The target is the addiction module antidote protein from Candidatus Erwinia dacicola.

Target sequence: MTNKFNNQQEIVEYLNLQAESGYHRVLIAAIRTVVRDKGVDPVAREACMTIDEVGSTLSGKTEPSFSAILKITKALRLKLHFTIA

Starting antibody Fv, numbered sequentially along each chain: VH: DVQLQESGPSLVKPSQTLSLTCSVTGDSVTNSNWSWIRKFPGNRLEYMGYVSYSGLLYYNPSLKSRISITRDTSKNQYYLDLNSVTTEDTATYYCANNLAEYWGQGTLVTVSA VL: DIVLTQSPATLSVTPGNSVSLSCRASQSIGDLLHWYQQKSHESPRLLIKFADELNSGIPSRFSGSGSGTDFTLSINSVETEDFGMYFCQQANELPRTFGGGTKLEIK

Computed backbone of the complex, before any changes:
């Protein structure tokens, strides 16, 4: 298999599974996996970020800015929505 | 003081469905993620899947068409069904929570004719 | 799937000495590695979460380090109760995977 995700629905399901872990680090790692699968170059371009900025945001070494996360998720063609638990 | 306890048969015949129950005390089954993990002879551990607090399901692709995880909030239990078992499914089965901070005692299930 | 390789497979130690156990990941997993101990006839017990965070109730002689692909569990002044199996587990992605384990035994 050349790609981890076959379509956007699989990406959404994966991210939601990892978000529900309750640990932001797990969600950040999940976003990193999606970015790696789609290609860092096109995602960085769409997010108006450098490749290094995307990498450091998703590295897990520091707490990423929320605005950087929102730029990346928008570049992945995803929207943030809240639901009642 | 979350406690997890597996229950179910210790012997299952090939081609049958292995069905296990995990009883949870000290927390609501809707307040955490609940997983099944198994340990084969030879100390190999396999993450089988989980159900999230909101009911989202994950199944390991190695088991995909054979595994089902469900829960019953009124009984505070969650369940494993593994279809079409073979002797290669012989293992100790554990229920565990989110990070696997708490594990059940484990139950040995032997698949044998 | 991410493969975790633990070494050595068996480690013999005299109580009172210190040891280090290795876990190596087939690709970077950041700090999303957990360490478990399993003694004979017991369930696994979480020791270290997220590479270096000591789990509640675990003695301070246990510590973890590493990030990316190379991780270490250290036990300072091994006690007789520490003998058993040690497993690492990655939480970087699904499916989550475990290492093959290191058996810590009395020398």
């Amino acid at each position: 298999m050349t790609n981890k995700f076959n379509n956007q629905q699989e990406i959404v399901e994966y991210l939601n599974l990892q978000a529900e872990s309750g640990y932001h680090r797990v969600l950040i790692a999940a976003i990193r996996t999606v970015v790696r699968d789609k290609g860092v170059d096109p995602v960085a371009r769409e997010a108006c970020m450098t490749i290094d900025e995307v990498g450091s945001t998703l590295s897990g070494k520091t707490e990423p800015s929320f605005s950087a996360i929102l730029k990346i998720t928008k570049a992945l063609r995803l929207k943030l929505h809240f639901t009642i638990a | 003081d979350v406690q997890l306890q597996e229950s179910g048969p210790s012997l299952v015949k090939p081609s049958q469905t292995l069905s296990l129950t995990c009883s949870v005390t000290g927390d609501s089954v809707t307040n955490s993620n609940w997983s099944w993990i198994r340990k084969f002879p030879g100390n190999r551990l396999e993450y089988m899947g989980y159900v999230s607090y909101s009911g989202l399901l994950y199944y390991n692709p190695s088991l995909k068409s054979r595994i089902s995880i469900t829960r019953d909030t009124s009984k505070n239990q969650y369940y494993l069904d593994l279809n079409s078992v073979t002797t290669e499914d012989t293992a100790t089965y554990y229920c565990a929570n989110n990070l696997a901070e708490y594990w059940g005692q484990g139950t040995l299930v032997t698949v044998s004719a | 799937d991410i493969v975790l390789t633990q070494s050595p497979a068996t480690l013999s130690v005299t109580p009172g000495n210190s040891v280090s156990l290795s876990c190596r990941a087939s690709q970077s997993i950041g700090d999303l590695l957990h360490w478990y101990q399993q003694k004979s006839h017991e369930s696994p017990r979480l020791l270290i979460k997220f590479a270096d965070e000591l789990n509640s109730g675990i003695p301070s002689r246990f510590s973890g380090s590493g990030s990316g692909t190379d991780f270490t569990l250290s036990i300072n002044s091994v006690e007789t109760e520490d003998f058993g199996m040690y497993f690492c587990q990655q939480a970087n992605e699904l499916p989550r995977t475990f290492g093959g384990g290191t058996k810590l035994e009395i020398k």

All structures and binding outcomes here are computed predictions, not measurements.

In the starting design, our first reference, light-chain L:Leu32 rests against target Val26 and Ala29, and L:Glu93 hydrogen-bonds to Thr33 (unprefixed residues are the target's). What are L:L32Y and L:E93Q likely to do to binding?

Prediction: Likely diminish it greatly. No reliable pose emerges, so contacts cannot explain the loss, though tyrosine may be too bulky.

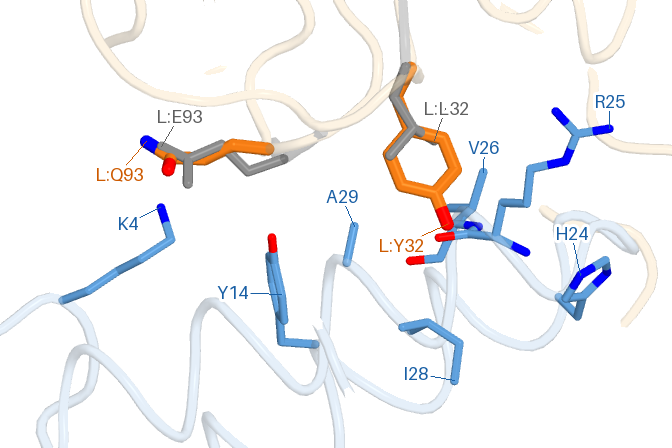
L:L32Y and L:E93Q overlaid on the reference pose near Lys4, Val26 and Ala29, with old side chains gray, new ones orange and target residues blue. In every panel, a dashed line is a polar contact in that particular model; the discussion ignores those that don't recur across predictions.

On the heavy chain, H:Tyr53 touches Glu20, H:Leu56 spans Asn16, Leu17 and Glu20, and H:Leu99 meets Tyr23. Do H:Y53T, H:L56N and H:L99I improve affinity?

Prediction: No, affinity is about steady, and the reference stays. Threonine and asparagine hydrogen-bond to Glu20, perhaps offsetting lost packing, while isoleucine still meets Tyr23.

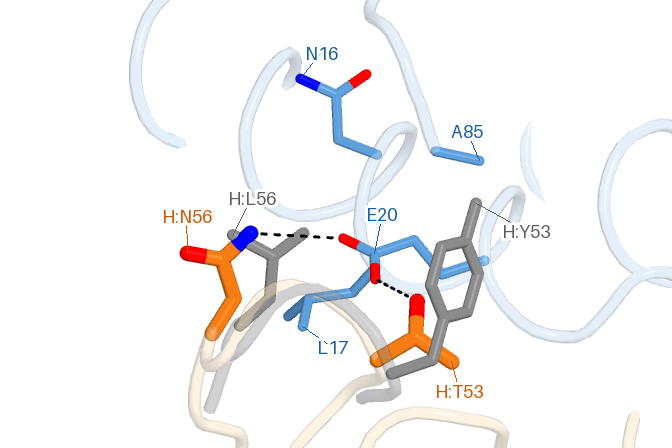
H:L56N and H:Y53T beside Asn16, Leu17 and Glu20.

H:Tyr50 lies against Leu17 and hydrogen-bonds to its backbone, L:Asp31 salt-bridges Arg25, and L:Glu93 bonds to Thr33. Is a design with H:Y50W, L:D31T and L:E93L affinity-enhancing, affinity-reducing or neutral?

Prediction: Affinity-reducing. Tryptophan touches Leu17, and leucine touches Tyr14 and Thr33, but those polar links vanish. New backbone hydrogen bonds nearby apparently cannot compensate.

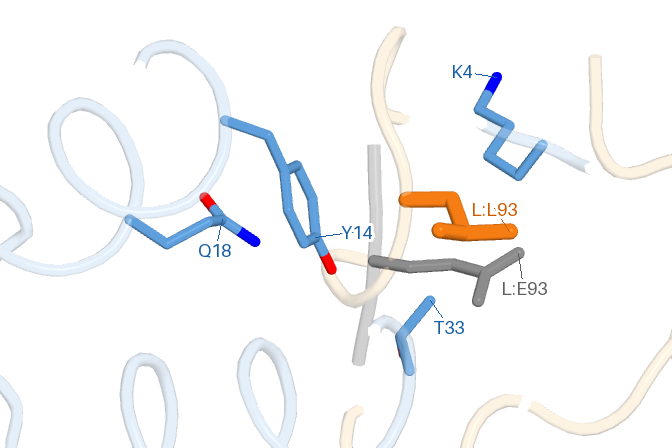
L:E93L with Tyr14 and Thr33.

H:Ser54 hydrogen-bonds to Glu20, and L:Phe50 leans on Tyr23 and Arg25. Do H:S54N and L:F50M reduce affinity?

Prediction: Yes, affinity seems to decrease. Both replacements keep their partners, so contacts do not explain it. A flat ring may fit better than flexible methionine.

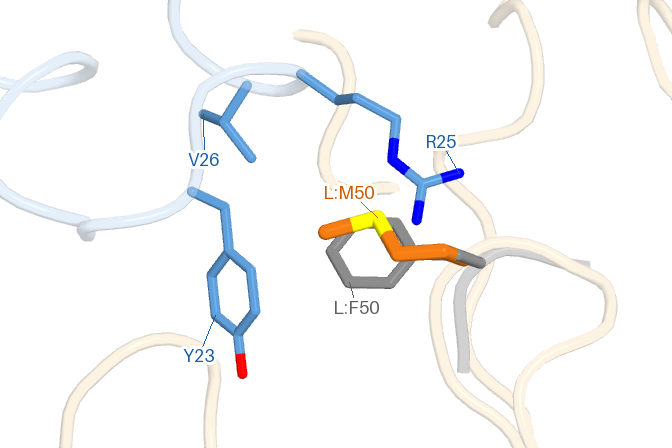
L:F50M beside Tyr23 and Arg25.

H:Asn33 bonds to the Glu20 backbone, H:Tyr53 touches Glu20, and L:Leu32 covers Val26 and Ala29. Do H:N33D, H:Y53S and L:L32A make a better binder?

Prediction: No, a far worse one. Aspartate brings negative charge near Glu20, while serine and alanine give up most of the packing. Repulsion and lost contact probably both contribute.

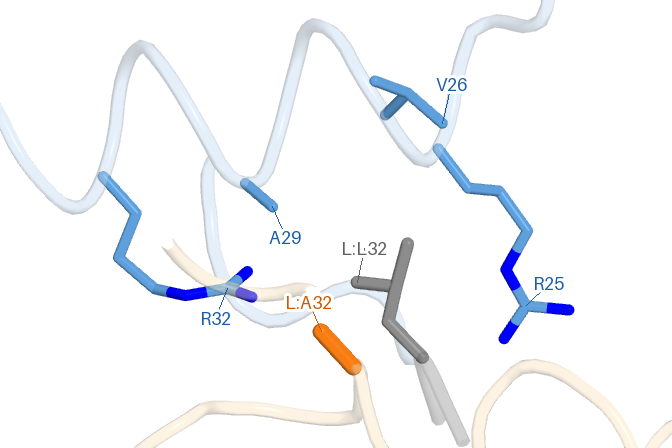
L:L32A with Val26, Ala29 and Arg32.

H:Ser52 touches and hydrogen-bonds to Glu20, while L:Arg96 only grazes Gln18 and Val26. Is a design with H:S52T and L:R96Y at least as good as the reference?

Prediction: Yes, it surpasses the reference and replaces it. Threonine preserves the Glu20 contacts. Tyrosine hydrogen-bonds to Gln18, as does H:Tyr50, which leaves the Leu17 backbone. Engaging Gln18 may help, but neither mutation is tested alone.

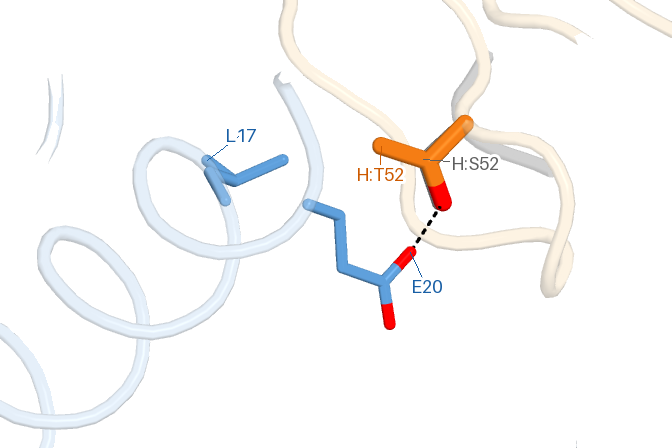
H:S52T beside Leu17 and Glu20.

H:Tyr53 still touches Glu20, and L:Leu32 covers Val26 and Ala29. What are H:Y53K and L:L32D likely to do to binding?

Prediction: Likely diminish it. The lysine backbone bonds to Glu20 and aspartate salt-bridges Arg32, but losing the hydrophobic packing plausibly costs more.

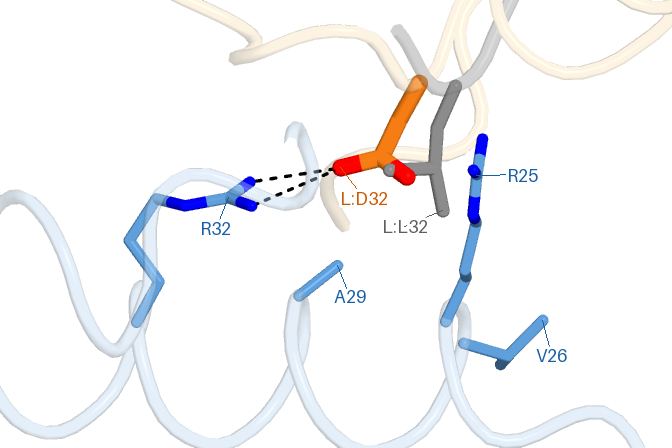
L:L32D with Val26, Ala29 and Arg32.

H:Tyr53 meets Glu20, H:Tyr58 rests on Leu17, and L:Ile29 brushes Arg32. Would H:Y53D, H:Y58R and L:I29A improve affinity?

Prediction: No, affinity drops sharply. Arginine still reaches Leu17, but alanine makes no lasting contact and the pose shifts. Aspartate sits near Glu20, again suggesting repulsion.

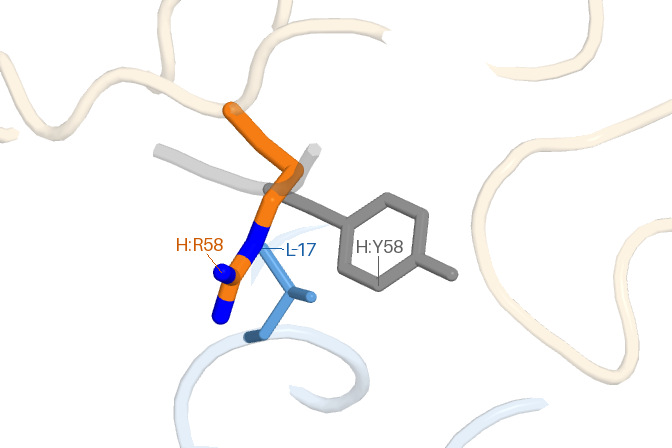
H:Y58R beside Leu17.

H:Tyr53 lies against Glu20, L:Gly30 skims Arg32 and Ser59, and L:Asn92 hydrogen-bonds to Arg32. How would you classify H:Y53P, L:G30A and L:N92D together: enhancing, reducing or neutral?

Prediction: Affinity-enhancing, and this becomes the reference. Proline keeps the Glu20 packing, alanine remains peripheral, and aspartate salt-bridges Arg32. That charge pairing may help outweigh hydrogen bonds lost from H:Asn33 and H:Glu101.

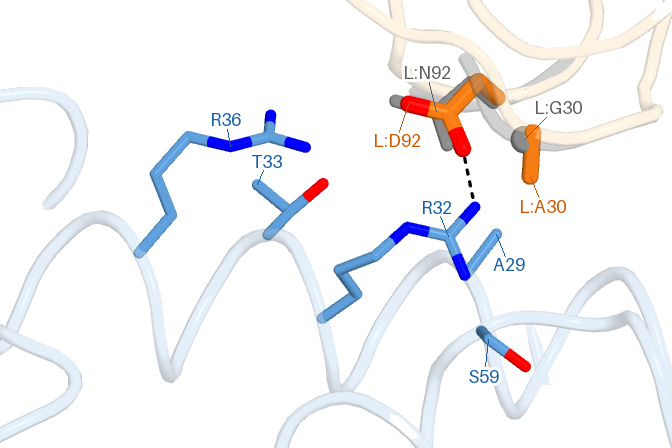
L:N92D and L:G30A near Arg32, Arg36 and Ser59.

H:Ser32 has no stable contact, H:Tyr50 engages Leu17 and Gln18, L:Asp31 salt-bridges Arg25, and L:Leu32 covers Val26 and Ala29. Do H:S32D, H:Y50H, L:D31N and L:L32M reduce affinity?

Prediction: No, affinity seems to increase, and all four carry forward. Aspartate, histidine and asparagine make only glancing contact, while methionine spans Arg25, Val26 and Ala29. Its longer reach may help, though contacts alone hardly explain a gain alongside these losses.

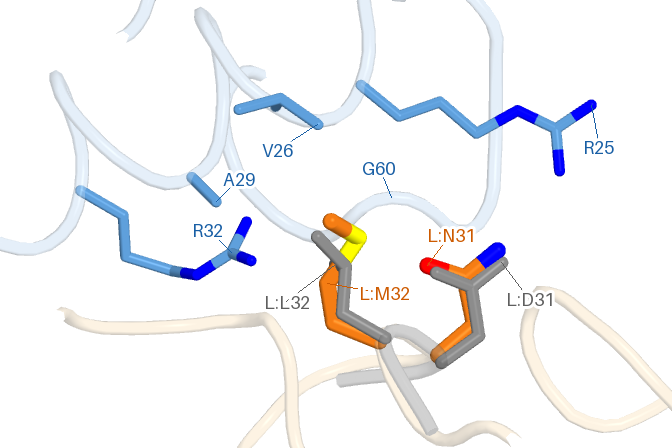
L:L32M and L:D31N with Arg25, Val26, Ala29 and Gly60.

H:Leu57 grazes Leu17, L:Ala30 skims Arg32 and Ser59, and L:Met32 spans Arg25, Val26 and Ala29. L:Leu94 nestles against Tyr14 and Gln18, its backbone bonding to Lys4 and Tyr14. Do H:L57I, L:A30T, L:M32Q and L:L94E give a better binder?

Prediction: No, a much worse one. Isoleucine changes little, threonine bonds to Arg32, and glutamine bonds to the Arg25 backbone but packs only against Ala29. Glutamate scarcely engages, and neighboring L:Glu93 loses Thr33. Replacing hydrophobic side chains with polar ones probably hurts.

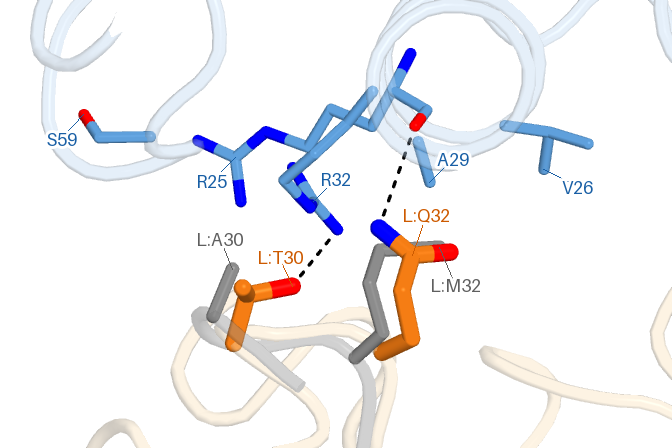
L:M32Q and L:A30T near Arg25, Ala29 and Arg32.

H:Asn33 now only brushes Glu20 and Ser21, H:Ser54 hydrogen-bonds to Glu20, and L:Met32 covers Arg25, Val26 and Ala29. Does a design with H:N33S, H:S54R and L:M32V at least match the reference?

Prediction: No, it falls short. Serine stays marginal and arginine salt-bridges Glu20, but valine merely grazes Ala29 and Arg32, and is probably too short.

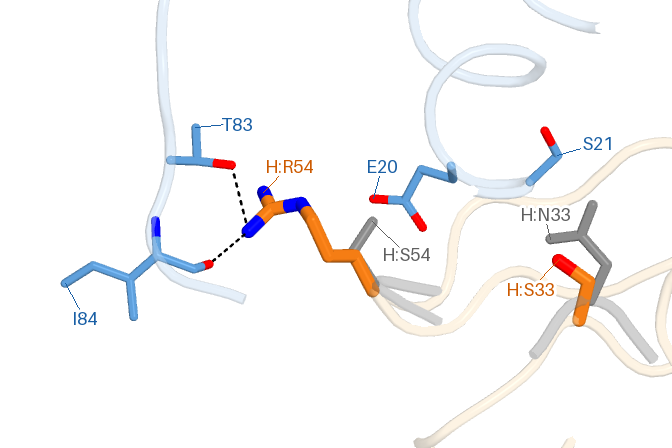
H:S54R and H:N33S beside Glu20 and Ser21.

H:Ser54 bonds to Glu20, L:Phe50 leans on Tyr23 and Arg25, and L:Asp92 salt-bridges Arg32 and Arg36. How are H:S54I, L:F50L and L:D92N likely to affect binding?

Prediction: They likely weaken it severely. With no dependable pose, the cause is uncertain, though a hydroxyl, an aromatic ring and a complementary charge disappear together.

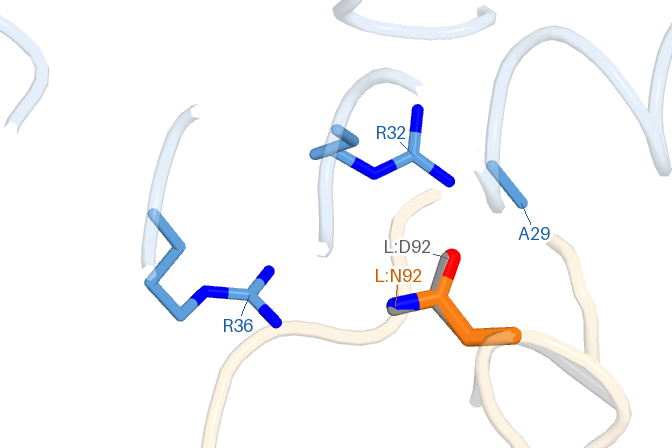
L:D92N overlaid on the reference pose near Arg32 and Arg36.

H:Thr52 bonds to Glu20, L:Ile29 brushes Arg32, and L:Glu53 salt-bridges Arg25. L:Glu93 pairs with Lys4 and Arg36 and bonds to Thr33. Can H:T52R, L:I29Y, L:E53Y and L:E93T improve affinity?

Prediction: No, affinity drops steeply. The binder cannot be placed reliably, so lost salt bridges and added bulk are only possible explanations.

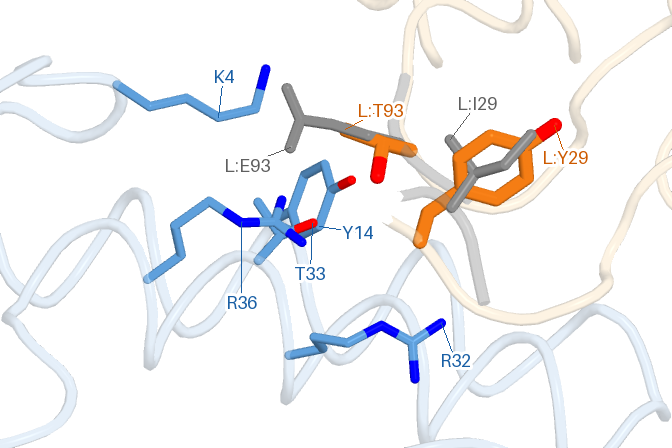
L:E93T and L:I29Y overlaid on the reference pose near Lys4, Arg32, Thr33 and Arg36.

H:Asn98 touches Ser21 and bonds to its backbone, while L:Leu94 engages Lys4, Tyr14 and Gln18. Are H:N98G and L:L94F together enhancing, reducing or neutral?

Prediction: Affinity-reducing. Glycine loses Ser21. Phenylalanine adds Leu17 packing but gives up the backbone bond to Tyr14, and L:Glu93 packs less well. Either mutation could be responsible.

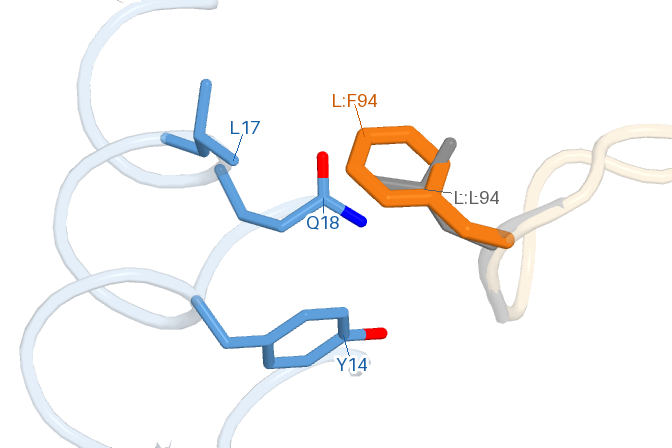
L:L94F with Tyr14, Leu17 and Gln18.

The best design, predicted to bind far better than the start, carries H:S32D, H:Y50H, H:S52T, H:Y53P, L:G30A, L:D31N, L:L32M, L:N92D and L:R96Y.

Its sequence: VH: DVQLQESGPSLVKPSQTLSLTCSVTGDSVTNDNWSWIRKFPGNRLEYMGHVTPSGLLYYNPSLKSRISITRDTSKNQYYLDLNSVTTEDTATYYCANNLAEYWGQGTLVTVSA VL: DIVLTQSPATLSVTPGNSVSLSCRASQSIANMLHWYQQKSHESPRLLIKFADELNSGIPSRFSGSGSGTDFTLSINSVETEDFGMYFCQQADELPYTFGGGTKLEIK

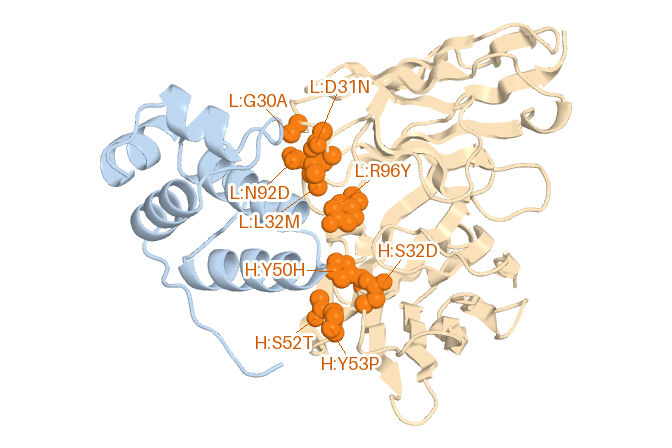
The final complex, with the target pale blue, the binder pale orange and mutated side chains as orange spheres.

Because mutations always come in groups, individual preferences are inferences. On the light chain, the predictions favor acids facing the target's basic residues: L:Glu53 at Arg25, L:Asp92 at Arg32 and Arg36, and L:Glu93 at Lys4 and Arg36. They favor methionine or leucine at L:32 over Val26 and Ala29, aromatic L:Phe50 against Tyr23 and Arg25, hydrophobic L:Leu94 against Tyr14, and L:Tyr96 hydrogen-bonding to Gln18.

On the heavy chain, they favor small hydroxyl side chains at H:52 and H:54 around Glu20, with H:Pro53 packing between them. H:Leu56 and H:Tyr58 cover Leu17, polar H:Asn98 holds Ser21, and an aliphatic residue at H:99 meets Tyr23.

The predictions disfavor acids at H:33 or H:53 beside Glu20, short, polar or bulky aromatic residues at L:32, and removing the charge at L:92 or L:93. A new salt bridge elsewhere does not reliably repay lost hydrophobic packing.